# Designing a Minibinder for an Archaeal Roadblock Protein

The binder covers a surface of an archaeal Roadblock/LAMTOR2 domain-containing protein where helices expose leucines, a tyrosine and a methionine beside loops bearing aspartates. The binder itself has 63 residues in three helices. All structures and outcomes here are computed predictions, not assay measurements.

Target: MKVKRHSINLEKLLWKYGESKSGGRYMQEILERIIVDFVKNSGVIAASIMDADGLLIVSHAPNISEDEQEASAGLMSQLLITAREVSSAAGFGEVQNLMTEAEKGKLFVMNASDVYFGFFTEPNVSLGYIRVQAKRTVDKIKSSI

Starting binder: SYDEQVDKMSAKEQRQFALFIRMQARASEKKIDDGDGSAEYSREEVAYLREVARAVEEKARNQ

This is the structural model for those sequences.
């Protein structure tokens, strides 16, 4: 008896993806809308959503150059990858939250199930306010995927 | 073929496709966990979809 893992038709899956794209419905667009709203409401410098391996899915940074946003997203991704490696090696399980707090800014990465949500802030932000807005945003991301 | 079509995608498109696969898997998993009989994929198929998504993500990383 053959393993059920080979019952999925990969060409049909690819066709379904193509239909999703051509229909104008695109999960990337939904996720982008969510982080655009977060940046607007919270005033953070930049926000991104990354896949489980830290690869960029969407990003938004209205007040910095596209090159700077790509560089910052890459650094968020590297931090996530390293933290996941450390947590796994320590036996602590899945990373839930990360924060770096530095003189001129803060970096946050939060687990949103199959993806990770990251953002940069100014140093003087209200942590209470930011955490509330970020939690609401994570909930929206989880509801959308 | 499937592999040829995926290899023709840009790295960005490959990441978008992998996310789509993961969302299909998650949607079925939620229905299974909730006891909803309408799930498109079984738990075994969900696990396979996640392996397929990982393979596509690896292709994107290697570009």
């Amino acid at each position: 008896m053959k393993v059920k893992r080979h019952s999925i038709n990969l060409e049909k899956l690819l066709w379904k993806y193509g239909e999703s794209k051509s229909g104008g419905r695109y999960m990337q667009e939904i996720l982008e809308r969510i982080i655009v709203d977060f940046v607007k409401n919270s005033g953070v410098i930049a926000a991104s959503i990354m896949d489980a391996d830290g690869l960029l899915i969407v990003s938004h940074a209205p007040n910095i150059s596209e090159d700077e946003q790509e560089a910052s997203a890459g650094l968020m991704s590297q931090l996530l990858i390293t933290a996941r490696e450390v947590s796994s090696a320590a036996g602590f399980g899945e990373v839930q939250n990360l924060m770096t707090e530095a003189e001129k800014g803060k970096l946050f990465v939060m687990n949103a199930s199959d993806v990770y949500f990251g953002f940069f802030t100014e140093p003087n932000v209200s942590l209470g306010y930011i955490r509330v807005q970020a939690k609401r945003t994570v909930d929206k991301i989880k509801s959308s995927i | 073929s499937y592999d040829e079509q995926v290899d023709k995608m840009s790295a960005k498109e490959q990441r978008q496709f992998a996310l789509f696969i993961r969302m299909q898997a998650r949607a079925s998993e939620k229905k299974i966990d909730d006891g909803d009989g309408s799930a498109e994929y079984s738990r075994e198929e969900v696990a396979y979809l996640r392996e397929v998504a990982r393979a596509v993500e690896e292709k994107a990383r290697n570009q």

Edits always concern the binder, and the residues they contact belong to the target.

## Round 1

Arginine goes in place of Gln16, which grazes target Tyr17 and Gln28, and tyrosine in place of Phe17, which packs against target Leu14 and Tyr17. Predicted binding holds steady, so the start is retained. Arg16 lies against target Tyr17, and the new tyrosine repeats the phenylalanine's contacts.

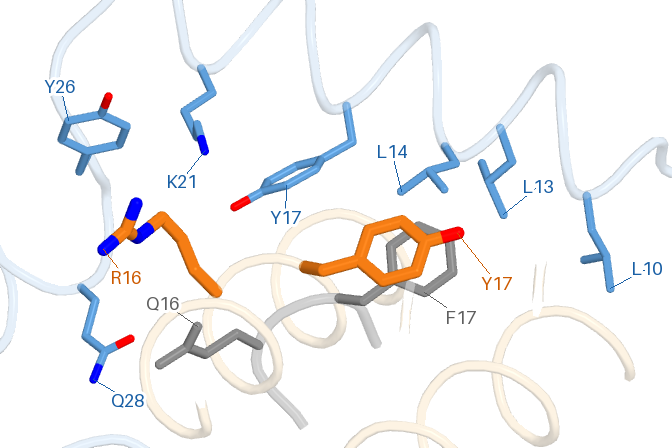
Arg16 and Tyr17 near target Leu14, Tyr17 and Gln28, with old side chains gray, new ones orange and target residues blue. Here and below, any dashes link polar atoms that lie close in one sampled model; a bond that most other predictions lack is treated as absent in the text.

## Round 2

Methionine goes in place of Arg22, which brushes target Asp114, and lysine in place of Leu49, which contacts Ile8 and Leu13. The target is predicted to find this a looser partner. No reliable pose emerges; a charge against hydrophobic residues may be responsible.

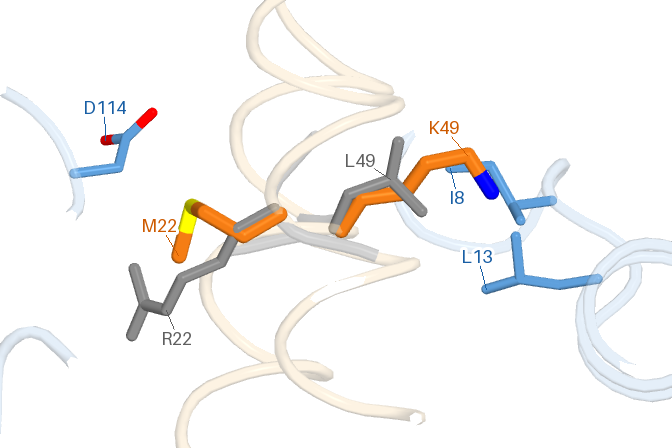
Lys49 and Met22, overlaid on the earlier pose, with target Ile8, Leu13 and Asp114.

## Round 3

This variant has valine in place of Phe17 and tyrosine in place of Glu45, which hydrogen-bonds to target Ser7 and touches Ile8. The interface is predicted to bind worse. Its geometry is uncertain, but valine may be too short to cover target Leu14.

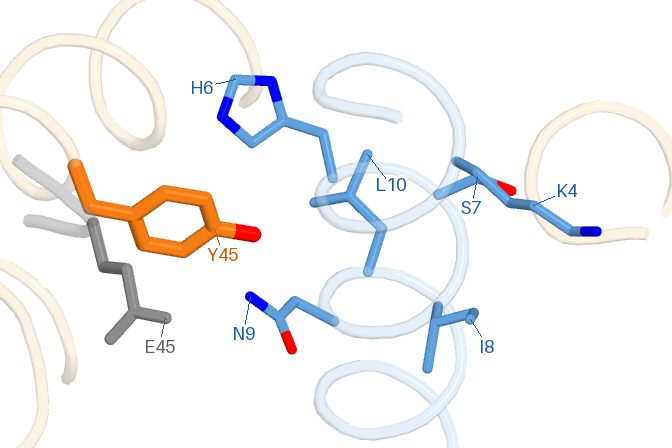
Tyr45 in place of glutamate, near target Ser7 and Ile8.

## Round 4

Methionine goes in place of Gln5 and leucine in place of Phe17, both against target Leu14. Glutamate in place of Asp7 and arginine in place of Lys12 alter residues without steady contacts. The predicted verdict is little change, and the start stays. Met5 and Leu17 preserve the packing, suggesting that position 17 need not be aromatic.

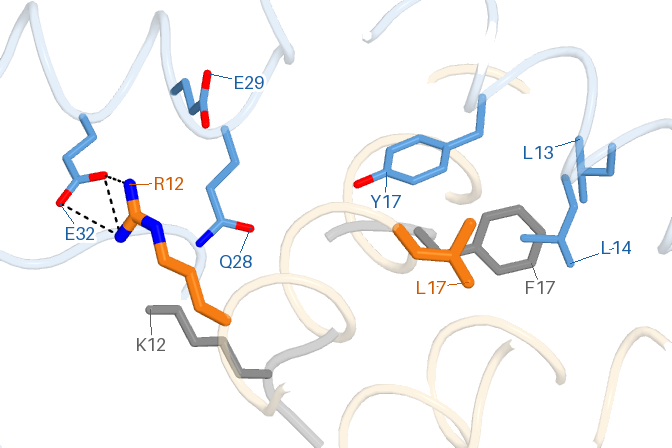
Leu17 and Arg12 with target Leu14, Tyr17 and Gln28.

## Round 5

Histidine goes in place of Tyr2, which covers target Leu10 and Leu14, and in place of Arg61, which pairs with Asp53. Alanine comes in place of Phe17, and proline in place of Tyr41, a partner of target Ile8 and Lys16. A far looser complex is predicted. No dependable pose results, plausibly because three aromatic contacts are disturbed together.

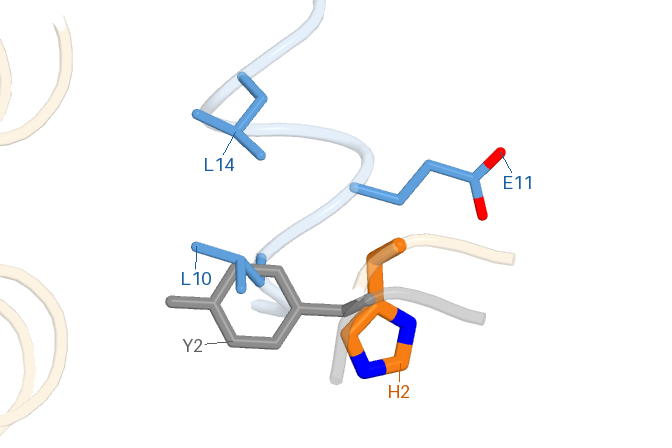
His2 in place of tyrosine, near target Leu10, Glu11 and Leu14.

## Round 6

Tryptophan goes in place of both Tyr2, on the target's leucines, and Arg15, which rests on Leu55. This variant is predicted to bind worse. The bulky rings may not fit, though no trustworthy pose is available to show it.

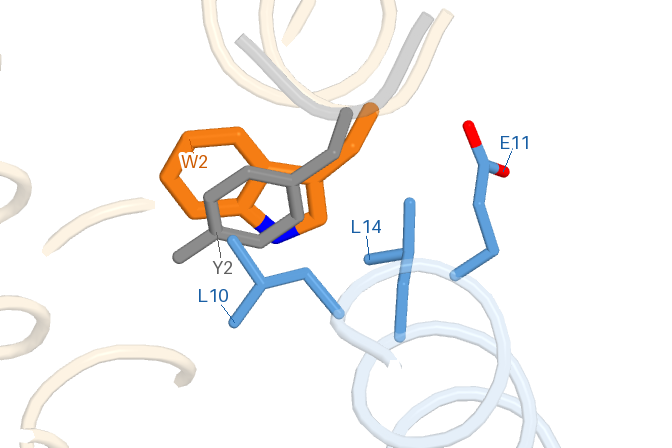
Trp2 beside target Leu10, Glu11 and Leu14.

## Round 7

Glutamine goes in place of Glu51, which lacks steady contacts, and aspartate in place of Glu57, near the like-charged target Asp53. Predicted binding is about level, and neither edit is kept. Asp57 touches target Leu55 but now neighbours Asp51, so repulsion probably just relocates.

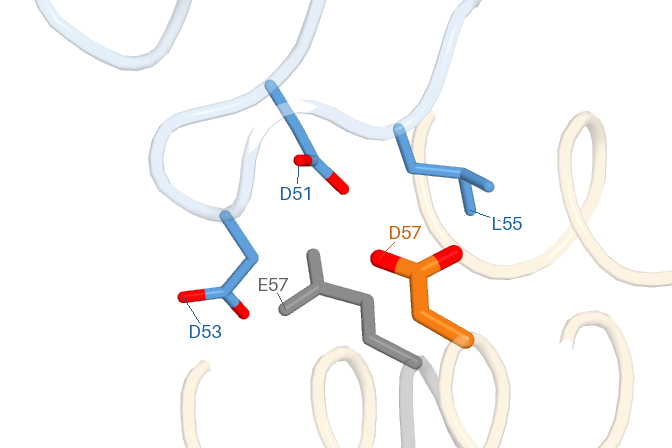
Asp57 with target Asp51, Asp53 and Leu55.

## Round 8

Lysine goes in place of Ser1 and aspartate in place of Glu44, which graze target Glu11 and Arg5 respectively. Aspartate also comes in place of Tyr2, and histidine in place of Arg26, a partner of target Ser113 and Ile145. The target is expected to hold this binder more loosely. The pose is unresolved; Asp2 would plausibly suit the target's leucines poorly.

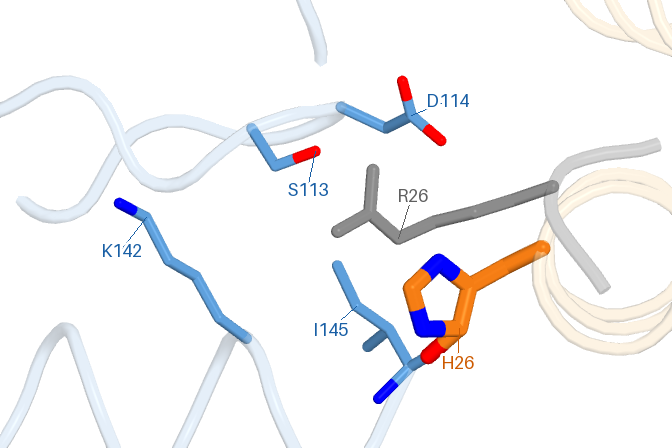
His26 near target Ser113, Asp114 and Ile145.

## Round 9

Serine goes in place of Glu13, which pairs with target Lys21, and methionine in place of Glu57, near Asp53. The interface is predicted to bind no differently, leaving the start as the best design so far. Met57 packs against target Leu55, perhaps offsetting the lost salt bridge.

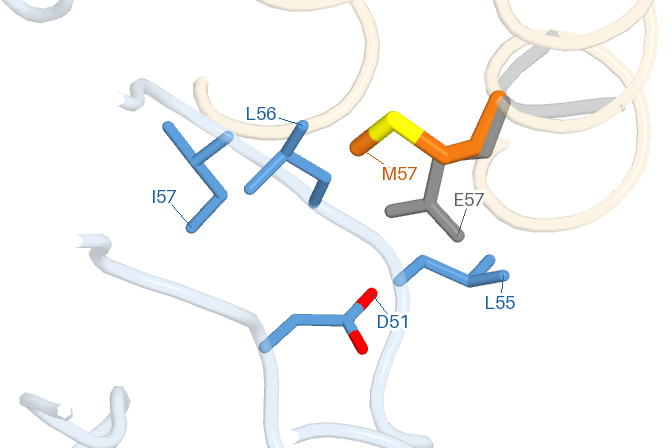
Met57 near target Leu55, with the old binder overlaid on the new pose.

## Round 10

Methionine goes in place of the lightly engaged Gln16, and tryptophan in place of Phe20, which contacts target Lys16, Tyr17 and Ser20. Predicted binding improves, and both edits are carried forward. Met16 reaches target Met27, Gln28 and Ile57, while Trp20 adds Leu13 and a hydrogen bond to Ser20. Fuller hydrophobic packing is the likely reason, though the credit cannot be divided.

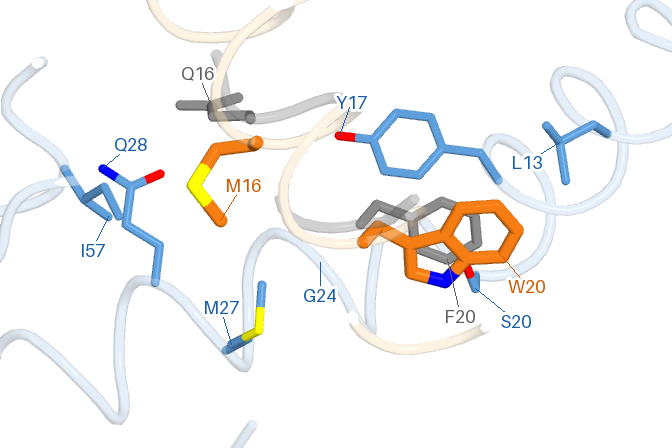
Trp20 and Met16 among target Leu13, Ser20, Met27, Gln28 and Ile57.

## Round 11

Arginine goes in place of Lys12, now against target Gln28, and tyrosine in place of Phe17. Aspartate in place of Glu13 and lysine in place of Arg22 alter slight contacts with target Tyr17 and Asp114. The target is predicted to find this a tighter partner, and all four edits are kept.

Arg12 hydrogen-bonds to target Gln28 and the backbone of Leu56 and Ile57, and Asp13 pairs with Lys21. These polar links may explain the gain. Arg12 only grazed the target in round 4, so its role seems to depend on its neighbours.

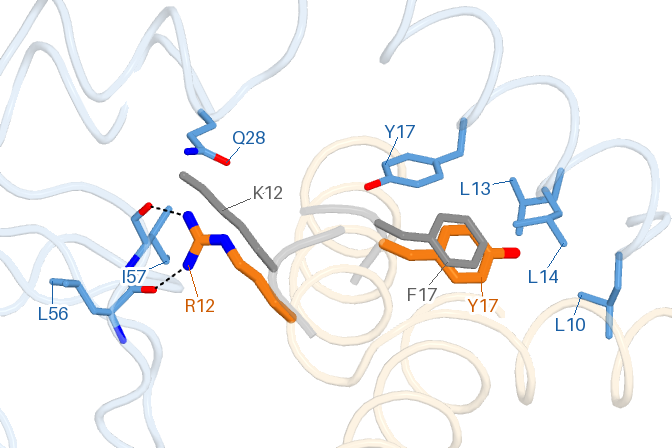
Arg12 and Tyr17 with target Leu14, Tyr17, Gln28, Leu56 and Ile57.

## Round 12

Leucine goes in place of both binder Tyr17, against target Leu14 and Tyr17, and Trp20, which spans target Leu13, Lys16 and Tyr17. The variant is predicted to bind far worse. Leu17 keeps its contacts, as in round 4, whereas Leu20 reaches only target Tyr17. Losing the indole is therefore the likelier cause.

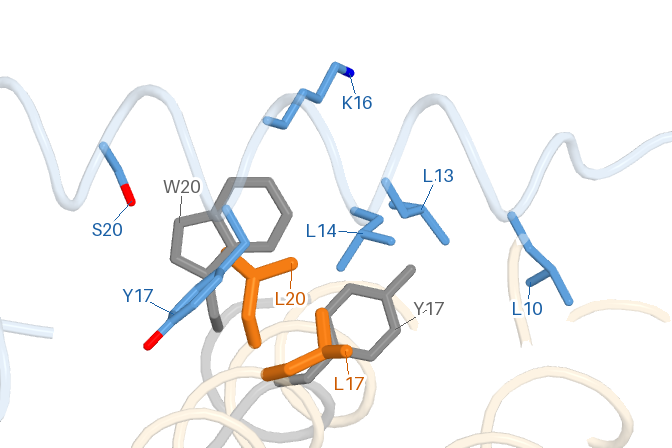
Leu20 and Leu17 with target Leu13, Leu14, Lys16 and Tyr17.

## Round 13

Tryptophan goes in place of Ile21, which contacts target Leu13, and phenylalanine in place of Glu44, which skims Arg5 and His6. Predicted binding worsens. Phe44 finds no steady partner. Trp21 touches target Leu13 and Lys16 while Trp20 loses Leu13, suggesting that the rings compete for space.

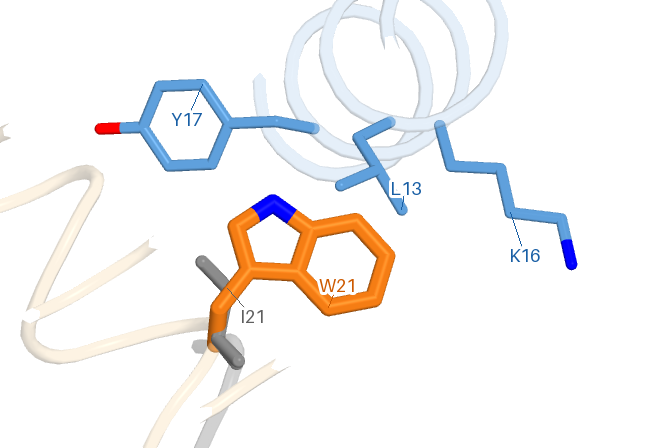
Trp21 beside target Leu13, Lys16 and Tyr17.

## Round 14

Glutamate goes in place of Asp13, paired with target Lys21, and glutamine in place of Leu19, against Met27 and Val115. Methionine comes in place of Arg26, bonded to target Ser113 and Asp114, and lysine in place of Glu45, bonded to Ser7. A far looser partnership is predicted.

The pose shifts. Glu13 keeps its salt bridge, but Gln19 contacts target Ile57 instead, and the polar bonds at binder positions 26 and 45 disappear. These losses probably compound.

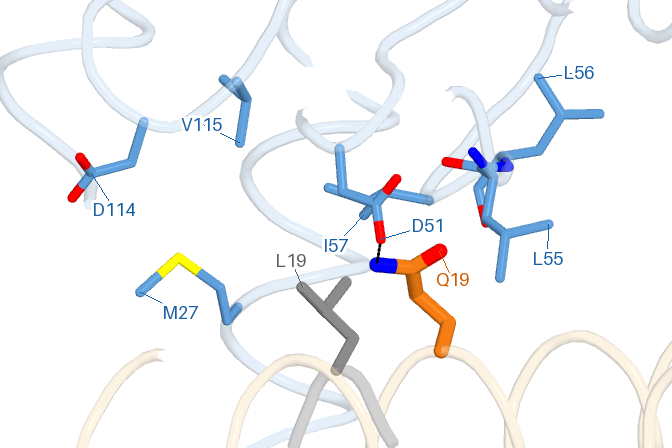
Gln19 with target Met27, Ile57 and Val115.

## Round 15

Methionine goes in place of the hydrogen-bonding Arg12, and tryptophan in place of Met16, which contacts target Met27, Gln28 and Ile57. The interface is predicted to bind worse. Trp16 adds target Gly24 and Leu31, but Met12 merely rests on Gln28, and binder Leu19 and Met23 lose Met27. The added bulk apparently cannot repay these losses.

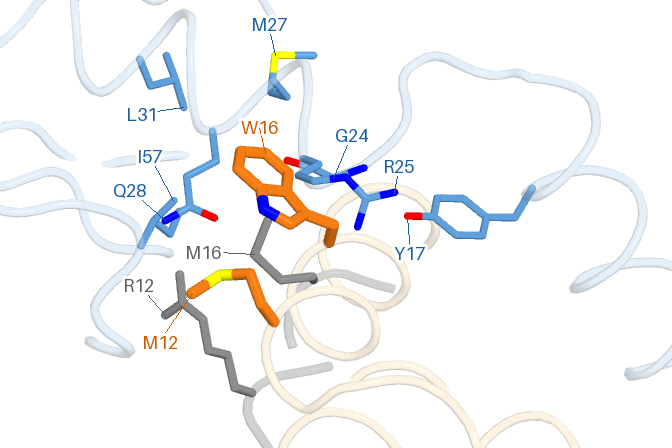
Trp16 and Met12 near target Gly24, Met27, Gln28 and Leu31.

## Round 16

Leucine goes in place of Arg15, now paired with target Asp51 and Asp53, and glutamine in place of Met16. Aspartate in place of Glu45 and lysine in place of Leu49 alter two partners of target Ile8. Predicted binding falls sharply. Asp45 keeps its hydrogen bonds, but Leu15 disengages, Gln16 leaves the target's Met27 patch and Lys49 loses Leu13. Lost charge pairing and packing may both contribute.

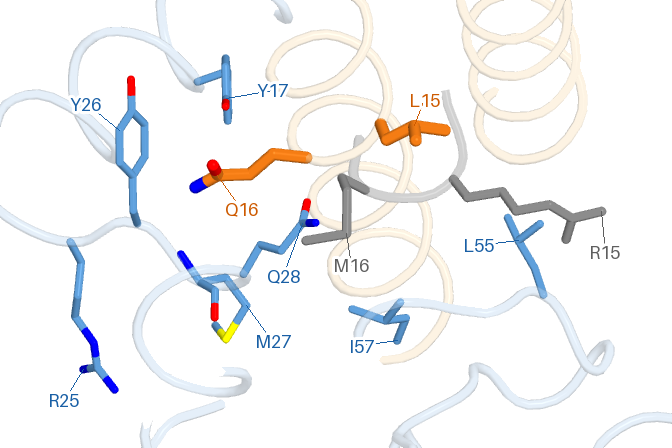
Gln16 and Leu15 with target Tyr17, Tyr26, Met27 and Leu55.

## Round 17

Glutamate goes in place of Arg15, beside the target's aspartates, and alanine in place of Leu19, against Met27 and Val115. The target is expected to find this a looser partner. Glu15 makes no steady contact, plausibly repelled, and Ala19 touches only target Ile57. Binder Lys22 takes over both salt bridges, apparently without making up the loss.

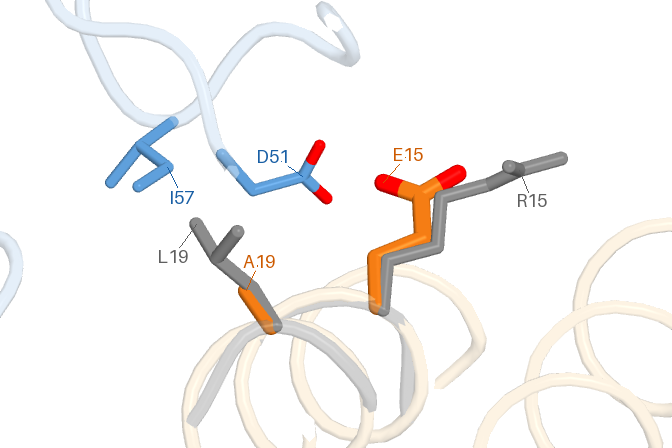
Ala19 and Glu15 near target Asp51 and Ile57, with the old binder overlaid on the new pose.

## Round 18

Glutamate goes in place of Asp3 and histidine in place of Gln24; neither old residue has steady contacts. The variant is predicted to bind better, and both edits are kept. Glu3 remains unengaged, while His24 packs against target Ile145 and binder Leu19 and Met23 reach Asp114. Extended packing at this edge is a plausible, unisolated cause.

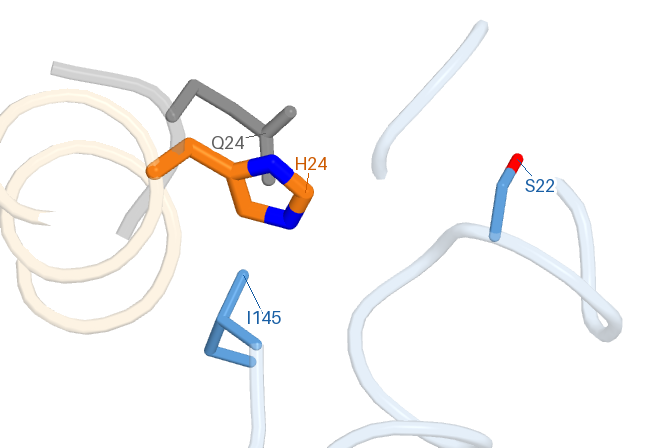
His24 with target Ser22 and Ile145.

## What the target wants

The round 18 design is the best overall, predicted to bind far better than the start through a confidently modelled interface. It carries Glu3, Arg12, Asp13, Met16, Tyr17, Trp20, Lys22 and His24.

Final binder: SYEEQVDKMSARDQRMYALWIKMHARASEKKIDDGDGSAEYSREEVAYLREVARAVEEKARNQ

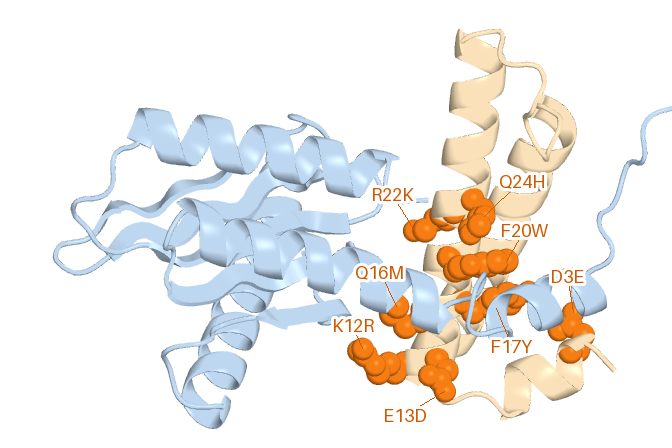
The final complex, with the target pale blue, the binder pale orange and side chains changed from the start as orange spheres.

The predictions favor a hydrophobic core on the binder's second helix. It has tryptophan at 20 across target Leu13, Lys16 and Tyr17, an aromatic or leucine at 17 against Leu14, and methionine at 16, leucine at 19 and methionine at 23 around Met27 and Ile57. Binder Tyr2, Tyr41, Tyr48 and Leu49 cover the target's Ile8-to-Leu14 stretch, and His24 extends the packing to Ile145.

At the rim, they favor arginines: at binder position 12 for target Gln28 and nearby backbone, and at 15 and 26 for the acidic loops. Since edits always came in groups, individual preferences remain inferences. The predictions discourage smaller side chains at 19 and 20, extra bulk at 21, charges at 2 and 49, and an acid at 15 facing the target's aspartates.